The target was a RES family NAD+ phosphorylase from Geoalkalibacter, possibly a single domain of the protein, and the binder was an antibody Fv.

Target sequence: MQVYRIARAQFARDLSGEGAALFGGRWNPRGEPLLYCANSTALAALEVLVHIDASLGLPKLARVTIEVPDEWIDPRAPIFFADERQCLRHGTNWLRSGESLCLKVLSATLPPVATDSFNLLINPAHPAFAAIHLLDARAFEFDSRLF

Starting design: VH: DVQLQESGPSLVKPSQTLSLTCSVTGDSITKKAWSWIRKFPGNRLEYMGYVITEELTGYNPSLKSRISITRDTSKNQYYLDLNSVTTEDTATYYCANWPAYYWGQGTLVTVSA VL: DIVLTQSPATLSVTPGNSVSLSCRASQSVYSYLHWYQQKSHESPRLLIKAASTLASGIPSRFSGSGSGTDFTLSINSVETEDFGMYFCQQYYGALQTFGGGTKLEIK

Computed backbone of the complex, before any changes:
């Protein structure tokens, strides 16, 4: 399965999840690495777009394409919690458990009925992380009409 | 209800290959990581390595030239081969899942002439 | 290699007293550390998951704390059944490592 990130161009090839560790995220505590990917370029772009302040100038971005072998992806439906504290608690427990390489979650940027669009969270500490391959990192720009 | 069980010889001669089998029940060995761990006389534990797939294995650097961990998904088993053993390889050998929630009962292997 | 150093190597305690066992990692393992008890001729028994979570069926007198490089296993009011070896184990790296163990002796 191919999954996607939109990242700052200078860090596009870094799959360590250390960026998410710096401040924490919806699903990871500060200090613990987690790699956030989306199952489509559109969702990956939307996840970044909701945090862009265009008045500060647009950052140089890249679209990163990552191959995750299907055997590491749970076929069950993505999980959803409306409460961010529940997301953080569940993600923290999942990371620390070491049970699986990937966790499918719904994006907070879309209504929960949009189950065909999901983020794939990847645990960099899991030994199957070695099976993940960076396929491509190319320059990415938002359409100017989005601003 | 994952259960792991070690099987194989209890005595191996120096310079031979130690070969052990882990039989897993209650879960499929596919899509998961599986480990071999040993306990020496004197109660020291050593992590030996893991297998995920035929292309995805990891071995303790102290053993990397002598160790092979393989699997057979049709039998739901995984295996340890340790080449060129010496009396220093005498230990209780455990199979375990990664990250080691479930352990087998252990099998004592003595390396002796 | 992530080296785990346990101290003390041996700890003698009178039943009823409380003890703390130390595990130090050579680099951060975050909270990816388990504690085990092992008695003679038995498989390791998981006590504490992920630095601080009590494993199922383990008495509440056991607790774990710490993160990063410094971890502690505490046993409140030691009982005679608590005699044995205690190991810490990190799983931040795919190649796990174990501490050298602490032998808990009663009396």
């Amino acid at each position: 399965m191919q999954v996607y990130r939109i990242a700052r161009a200078q860090f596009a090839r870094d799959l360590s999840g250390e960026g998410a560790a710096l401040f924490g995220g919806r699903w990871n505590p500060r200090g613990e690495p987690l790699l956030y990917c989306a199952n489509s370029t559109a969702l990956a772009a939307l996840e970044v777009l909701v945090h862009i302040d265009a008045s500060l100038g647009l950052p140089k971005l890249a679209r990163v394409t990552i191959e995750v072998p299907d055997e590491w992806i749970d076929p069950r439906a993505p999980i959803f919690f409306a409460d961010e504290r529940q997301c953080l608690r569940h993600g923290t427990n999942w990371l620390r458990s070491g049970e699986s390489l990937c966790l499918k979650v719904l994006s907070a940027t879309l209504p929960p009925v949009a189950t065909d669009s999901f983020n794939l969270l990847i645990n960099p500490a899991h030994p199957a992380f070695a099976a993940i391959h960076l396929l491509d990192a190319r320059a990415f720009e938002f359409d100017s009409r989005l601003f | 209800d994952v259960q792991l069980q070690e099987s194989g010889p209890s005595l191996v001669k120096p310079s031979q290959t130690l070969s052990l089998t882990c039989s897993v029940t209650g879960d499929s060995i596919t899509k998961k990581a599986w480990s071999w761990i040993r306990k020496f006389p004197g109660n020291r534990l050593e992590y030996m390595g893991y297998v995920i797939t035929e292309e995805l294995t990891g071995y303790n650097p102290s053993l990397k030239s002598r160790i092979s961990i393989t699997r057979d998904t049709s039998k739901n088993q995984y295996y340890l081969d340790l080449n060129s053993v010496t009396t220093e390889d005498t230990a209780t050998y455990y199979c375990a899942n990664w990250p080691a929630y479930y352990w087998g009962q252990g099998t004592l292997v003595t390396v002796s002439a | 290699d992530i080296v785990l150093t346990q101290s003390p190597a041996t700890l003698s305690v009178t039943p009823g007293n409380s003890v703390s066992l130390s595990c130090r990692a050579s680099q951060s393992v975050y909270s990816y550390l388990h504690w085990y008890q092992q008695k003679s001729h038995e498989s390791p028994r998981l006590l504490i998951k992920a630095a601080s979570t009590l494993a199922s069926g383990i008495p509440s007198r056991f607790s774990g704390s710490g993160s990063g490089t410094d971890f502690t296993l505490s046993i409140n009011s030691v009982e005679t059944e608590d005699f044995g070896m205690y190991f810490c184990q990190q799983y931040y790296g795919a190649l796990q490592t174990f501490g050298g163990g602490t032998k808990l002796e009663i009396k």

The site comprised a helical patch at Glu71 and Trp72, a helix end at Arg96 to Gly98, the segment around Pro127 and a loop at Gly31 to Pro33. Heavy- and light-chain residues carry the prefixes H: and L: and are numbered sequentially along each chain; unprefixed residues belong to the target. All structures and binding effects were computed, and would need to be confirmed by experiment. Each variant was made from, and compared with, the best design so far, termed the incumbent.

The first variant combined H:P99D, L:Y30P, L:A50V and L:Y92K. H:Pro99 had grazed Ser97 and Gly98, L:Tyr30 had lain against Gly31 to Pro33, L:Ala50 had contacted Arg96, and L:Tyr92 had brushed Ala125. Predicted affinity was far lower. The variant could not be placed reliably on the target, and no single replacement could be blamed.

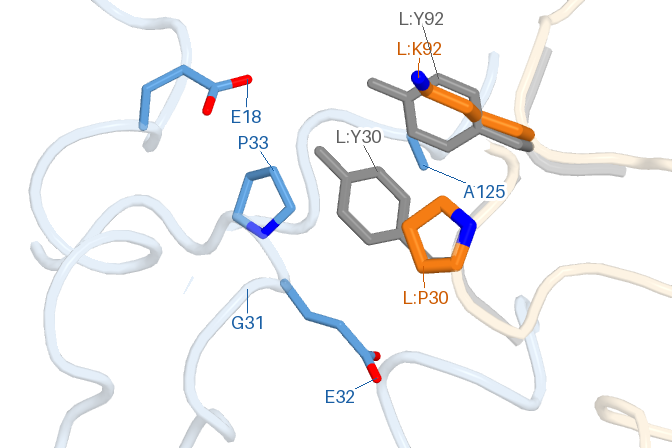
L:Y30P and L:Y92K laid onto the earlier pose near Glu18, Gly31 to Pro33 and Ala125, with old side chains gray, new ones orange and target residues blue. In every panel, a dashed line is a polar contact in that particular model; the description keeps to bonds found in a majority of the models.

L:Y92K was then tested alone, replacing the CDR-L3 tyrosine that brushed Ala125. This variant was predicted to bind far more tightly and became the incumbent. The lysine touched Ala125 just as lightly, so the contacts did not explain the gain, although a positive charge may suit the nearby acidic Glu18.

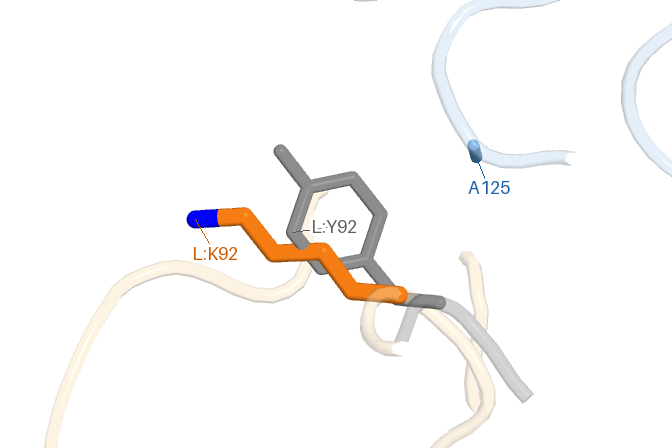
L:Y92K beside Ala125.

H:L56V, H:P99K, H:Y101H and L:Y30L were introduced together. H:Leu56 had contacted Ala131, H:Pro99 had grazed Ser97 and Gly98, and H:Tyr101 had hydrogen-bonded to the backbone of Arg96 and Ser97. L:Tyr30 had hydrogen-bonded to Glu18 and rested on Gly31 and Pro33. Predicted affinity was much lower, and the binding orientation was unresolved. Removing two hydrogen-bonding tyrosines may have contributed.

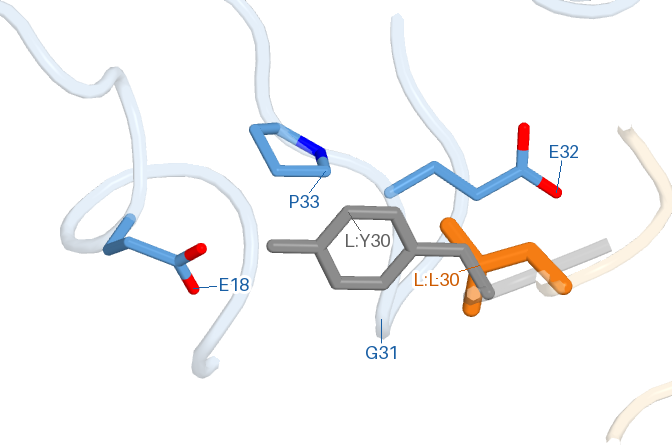
L:Y30L near Glu18 and Gly31 to Pro33.

Another variant carried H:K31G, H:I52V, H:W98H and H:A100L. H:Lys31 had skimmed Glu71 and Trp72, H:Ile52 had sat against Trp72, Pro127 and Ala128, and H:Trp98 had covered Gly98 and Pro127. H:Ala100 had no stable contact. The variant was predicted to bind more tightly, and all four replacements were carried forward.

The H:Gly31 backbone now hydrogen-bonded to Glu71, which also gained contact with H:Thr30 and a salt bridge to the framework residue H:Arg71. H:His98 hydrogen-bonded to the Gly98 backbone while still touching Pro127, and H:Pro99 settled against Gly98. H:Val52 kept the isoleucine's partners, and H:Leu100 made no lasting contact. Smaller residues plausibly allowed a closer approach and new polar bonds, but the credit could not be divided.

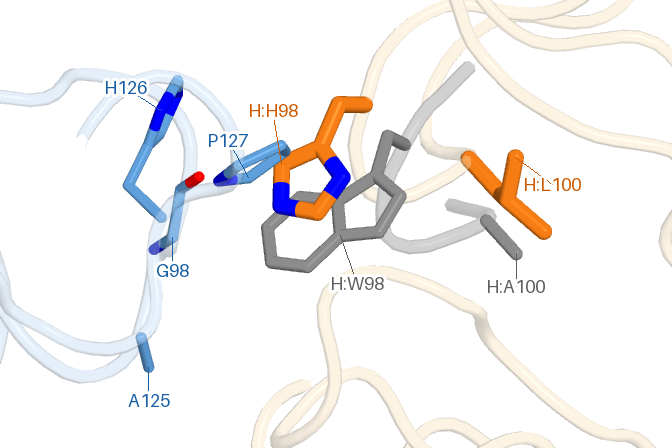
H:W98H and H:A100L, with Gly98 and Ala125 to Pro127.

H:L56V was next combined with L:Y32N and L:Y91R. H:Leu56 had spanned Ala128, Ala130 and Ala131. Both tyrosines had flanked Arg96, with L:Tyr91 bonding to its backbone and L:Tyr32 also touching Ala125 and bonding to Glu32. Predicted affinity was far lower, and no dependable complex emerged. Loss of the aromatic rings around Arg96 was a possible cause.

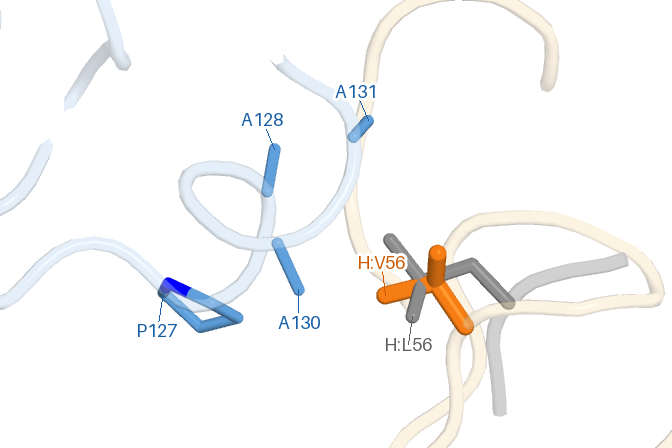
H:L56V beside Pro127, Ala128, Ala130 and Ala131.

The single replacement H:H98K exchanged the CDR-H3 histidine that bonded to the Gly98 backbone and lay against Pro127. The result was predicted to bind much more weakly, with its placement uncertain. Lysine can donate hydrogen bonds, but a flexible, charged chain probably could not substitute for a compact ring against the proline.

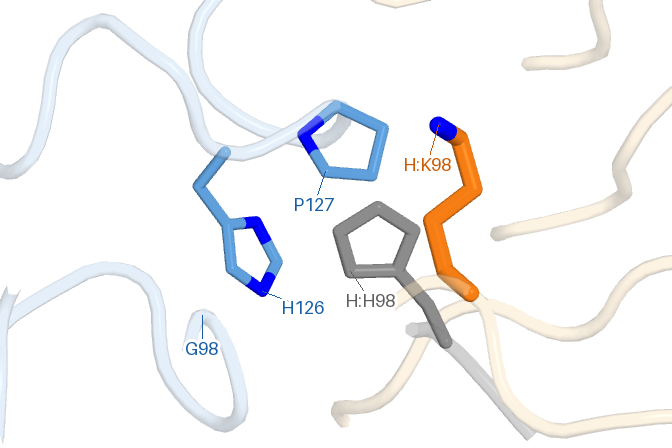
H:H98K near Gly98, His126 and Pro127.

In the variant bearing H:T30K, H:T57N and L:Q96N, only H:Thr30 had held a steady contact, with Glu71. Predicted affinity was higher, making this the new incumbent. H:Lys30 also lay against Glu71, neither asparagine engaged the target, and H:Leu56 lost Ala128. Attraction between lysine and glutamate may have helped, though no salt bridge appeared between them and the replacement was not isolated.

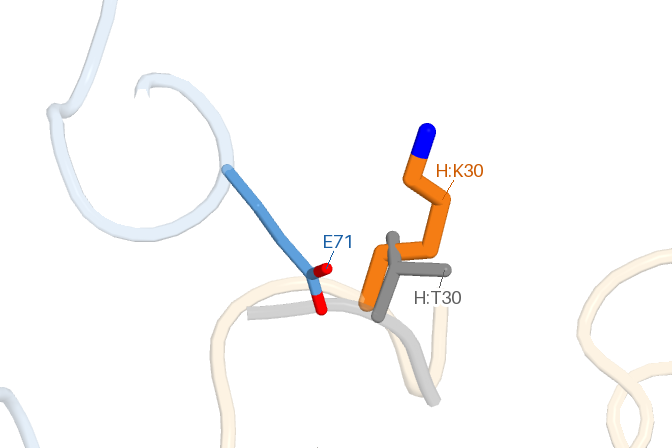
H:T30K beside Glu71.

H:G31K, H:H98W and L:K92Y restored three starting residues, replacing the glycine bonded to Glu71, the histidine bonded to Gly98 and the lysine that brushed Ala125. This combination was predicted to bind far more weakly. H:Lys31 leaned on Trp72, H:Trp98 touched Gly98 and Ala125 to Pro127, and L:Tyr92 hydrogen-bonded to Glu18. However, the earlier bonds to Glu71 and Gly98 disappeared, as did the H:Arg71 salt bridge and the H:Lys30 contact. Broader packing apparently did not compensate.

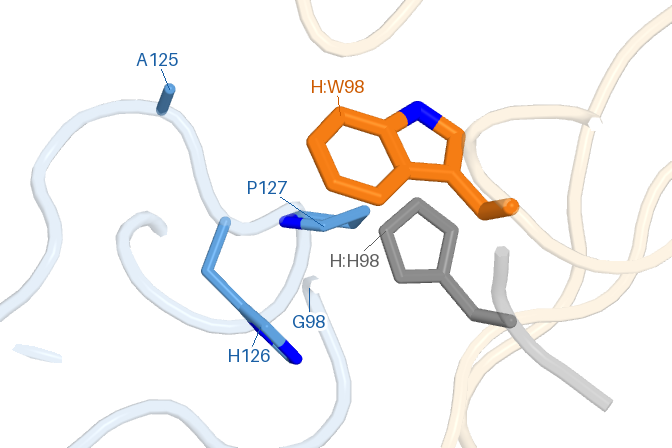
H:H98W against Gly98 and Ala125 to Pro127.

The same replacements, H:G31K, H:H98W and L:K92Y, were then joined by H:V52I, at the valine contacting Trp72, Pro127 and Ala128. Predicted affinity was again far lower than the incumbent's. The isoleucine reached the same partners, H:Lys31 only skimmed Glu71 and Trp72, and H:Trp98 covered Gly98 and Pro127 without a hydrogen bond. The H:Arg71 salt bridge survived this time, so its loss could not explain both results.

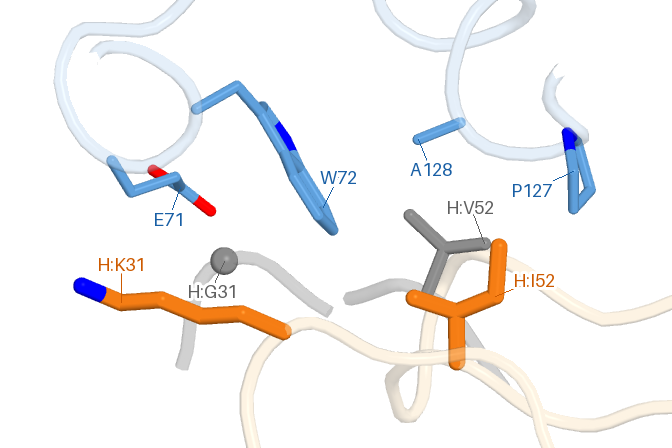
H:V52I and H:G31K near Glu71, Trp72, Pro127 and Ala128.

A further variant contained H:K30T, H:G31K, H:H98N and H:Y101D. H:Lys30 and H:Gly31 had engaged Glu71, H:His98 had engaged Gly98 and Pro127, and H:Tyr101 had bonded to the Ser97 backbone and touched Glu99. It was predicted to bind more weakly. H:Thr30 had no stable partner, the other new residues made only glancing contacts, and the H:Arg71 salt bridge was lost. New light-chain hydrogen bonds to Glu18 and Glu32 seemingly did not offset the looser heavy chain.

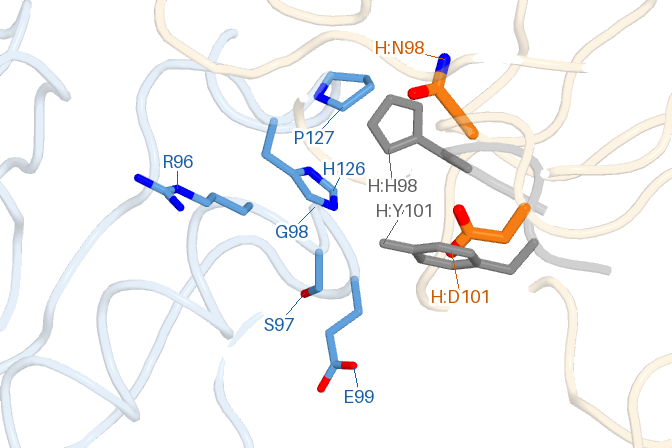
H:H98N and H:Y101D near Arg96 to Glu99, His126 and Pro127.

L:Y91L alone replaced the CDR-L3 tyrosine that lay along Arg96 and hydrogen-bonded to its backbone. Predicted affinity was far lower. The leucine merely grazed Ser97 and Ala125, while H:Ala33 lost Pro127 and H:Tyr101 lost its packing against Ser97. Being shorter and lacking a hydroxyl, leucine probably could not anchor the helix end.

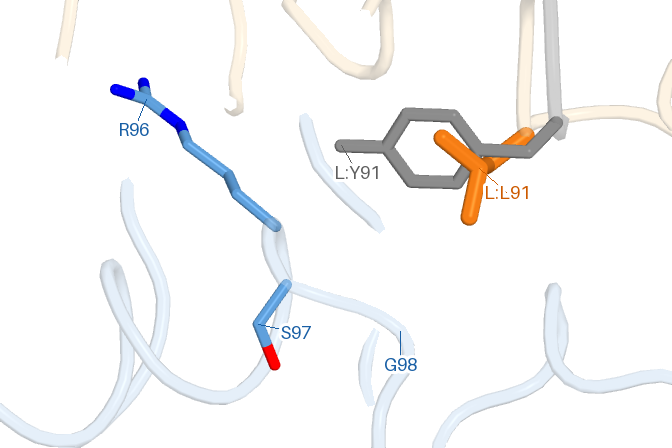
L:Y91L beside Arg96 to Gly98.

H:G31I added a branched side chain in CDR-H1, where the glycine backbone had bonded to Glu71. The variant was predicted to bind more weakly. Isoleucine contacted Glu71 and Trp72, but the backbone bond, the H:Lys30 contact and the H:Arg71 salt bridge were lost, along with the bond from L:Tyr32 to Glu32. As with lysine here, a side chain appeared to obstruct the backbone's approach to Glu71.

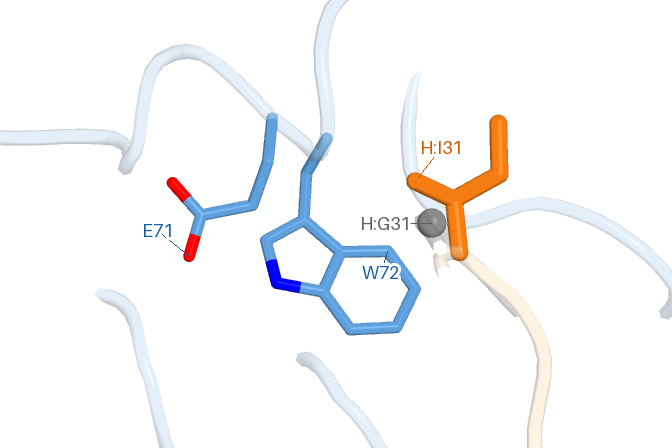
H:G31I beside Glu71 and Trp72.

H:A33S, H:Y50F, H:Y101F and L:Y91R were tested together. H:Ala33 and H:Tyr50 had rested on Pro127, while H:Tyr101 and L:Tyr91 had bonded to the backbones of Ser97 and Arg96, respectively. Predicted affinity was much lower. The Pro127 contacts persisted, and H:Phe101 still touched Ser97 and Glu99 but could not hydrogen-bond. L:Arg91 bonded to the Leu95 and Arg96 backbones without the tyrosine's packing, suggesting that hydrogen bonding alone might not suffice there, particularly beside another positive charge.

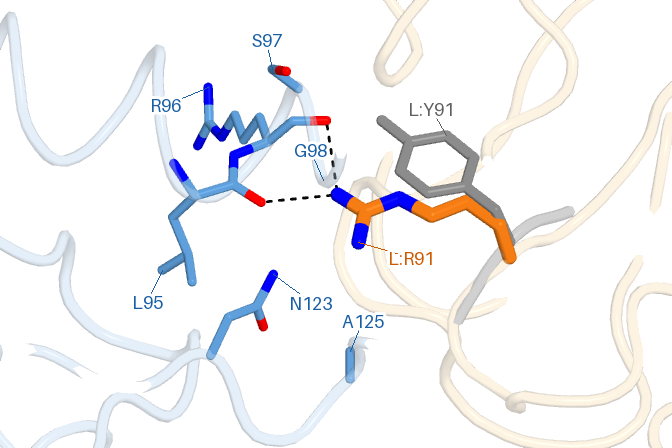
L:Y91R near Leu95 to Gly98, Asn123 and Ala125.

The next variant combined H:G31R, H:K32G, H:Y50Q and L:S31N. The outgoing residues had, in that order, bonded to Glu71, grazed Trp72, contacted Pro127 and contacted Arg96. It was predicted to bind far more weakly. Each new residue kept the same partner, but H:Arg31 touched Glu71 without the backbone bond, and H:Lys30 and H:Arg71 disengaged from it. Even a complementary charge seemed a poor substitute for glycine, although the other replacements may have contributed.

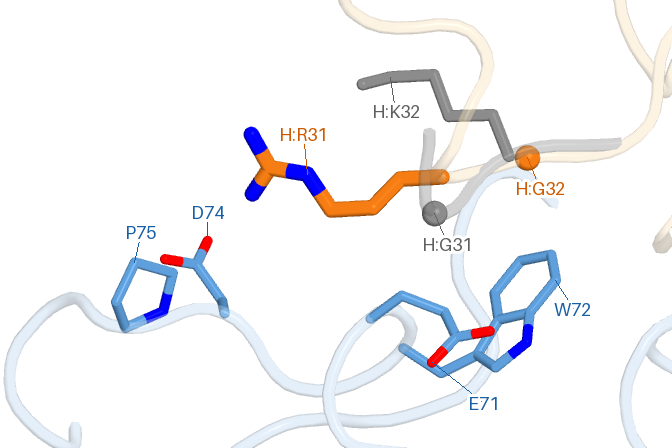
H:G31R and H:K32G near Glu71, Trp72, Asp74 and Pro75.

H:T53N, L:S31K and L:Y91E replaced a threonine skimming Glu71 and Trp72, a serine against Arg96 and the tyrosine bonded to the Arg96 backbone. Predicted affinity was far lower, and the complex could not be modelled with confidence. Removal of L:Tyr91 was a likely contributor, and lysine beside Arg96 may have added repulsion.

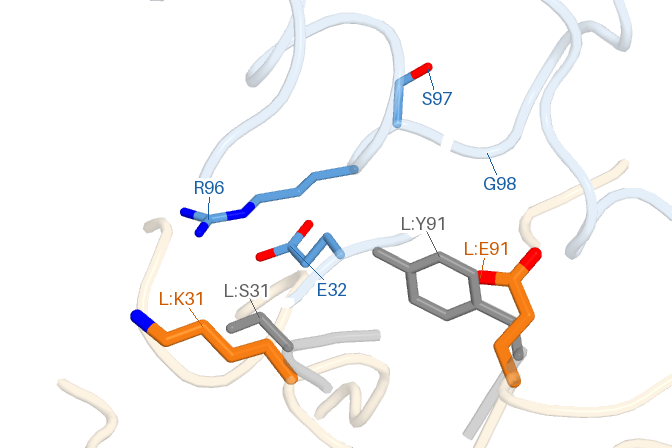
L:Y91E and L:S31K laid onto the earlier pose near Glu32 and Arg96 to Gly98.

L:S31D placed a negative charge at the CDR-L1 serine that touched Arg96. Relative to the incumbent, predicted affinity was lower. The aspartate formed a salt bridge with Arg96 but also lay close to Glu32, and that repulsion probably outweighed the attraction.

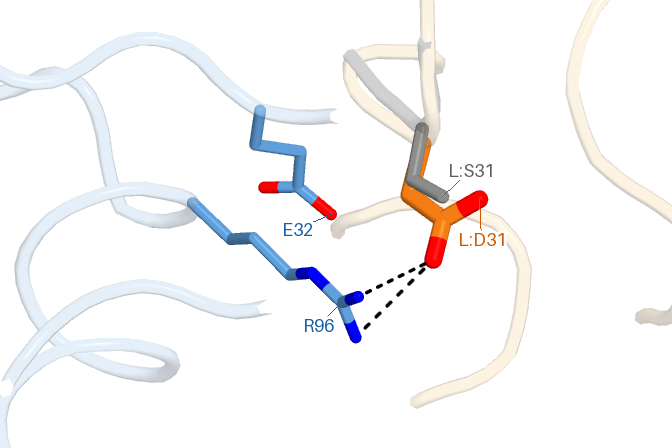
L:S31D with Glu32 and Arg96.

H:L56W, H:H98R, H:Y101F and L:K92L were applied together. H:Leu56 had contacted Ala130 and Ala131, H:His98 and H:Tyr101 had bonded to the Gly98 and Ser97 backbones, and L:Lys92 had brushed Ala125. The variant was predicted to bind much more weakly and adopted no reliable orientation. Arginine may have fitted position H:98 as poorly as lysine, but its effect was not separable from the rest.

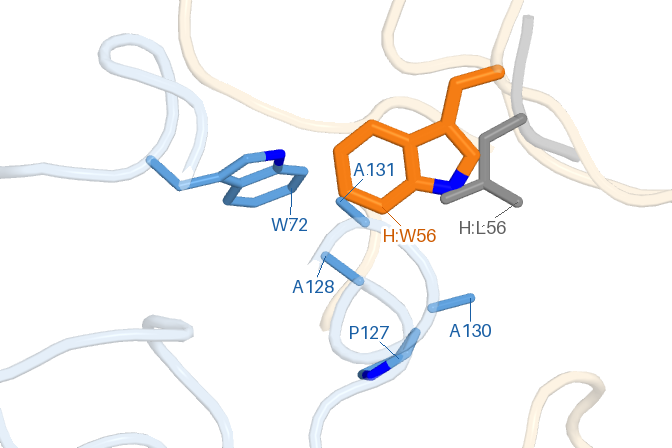
H:L56W near Trp72, Pro127, Ala128, Ala130 and Ala131.

The best design overall carried H:T30K, H:K31G, H:I52V, H:T57N, H:W98H, H:A100L, L:Y92K and L:Q96N. It was predicted to bind far more tightly than the start, with a confidently modelled interface.

Final design: VH: DVQLQESGPSLVKPSQTLSLTCSVTGDSIKGKAWSWIRKFPGNRLEYMGYVVTEELNGYNPSLKSRISITRDTSKNQYYLDLNSVTTEDTATYYCANHPLYYWGQGTLVTVSA VL: DIVLTQSPATLSVTPGNSVSLSCRASQSVYSYLHWYQQKSHESPRLLIKAASTLASGIPSRFSGSGSGTDFTLSINSVETEDFGMYFCQQYKGALNTFGGGTKLEIK

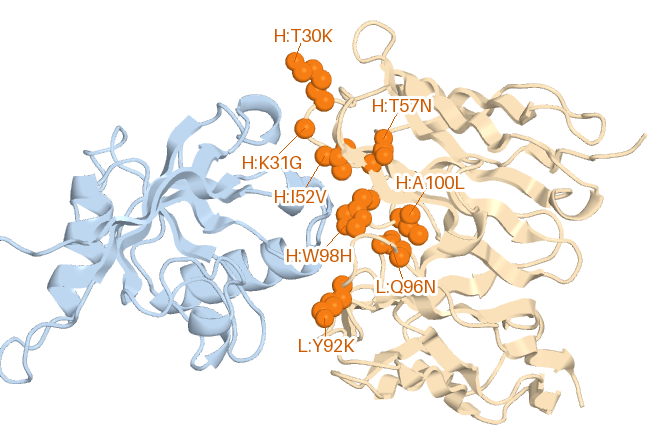
The final complex, with the target pale blue, the binder pale orange and side chains that differ from the start as orange spheres.

The predictions favored a binder that hydrogen-bonded to the target backbone at Arg96 to Gly98 through ring-bearing side chains: tyrosines at L:91 and H:101 and histidine at H:98. At Glu71 they favored glycine at H:31, flanked by the positive charges of H:Lys30 and H:Arg71. The largely nonpolar surface of Trp72, Pro127 and the nearby alanines was covered by H:Ala33, H:Tyr50, H:Val52, H:Leu56 and L:Ala94, while L:Tyr30 and L:Tyr32 covered the Glu32 loop. Lysine was strongly favored over tyrosine at L:92, despite little direct contact.

Single replacements argued against leucine at L:91, lysine at H:98, a bulky side chain at H:31 and an acid at L:31, where a small neutral residue appeared to suit the opposing charges of Arg96 and Glu32. Preferences at the other positions were less certain, since those residues were changed only in combination or not at all.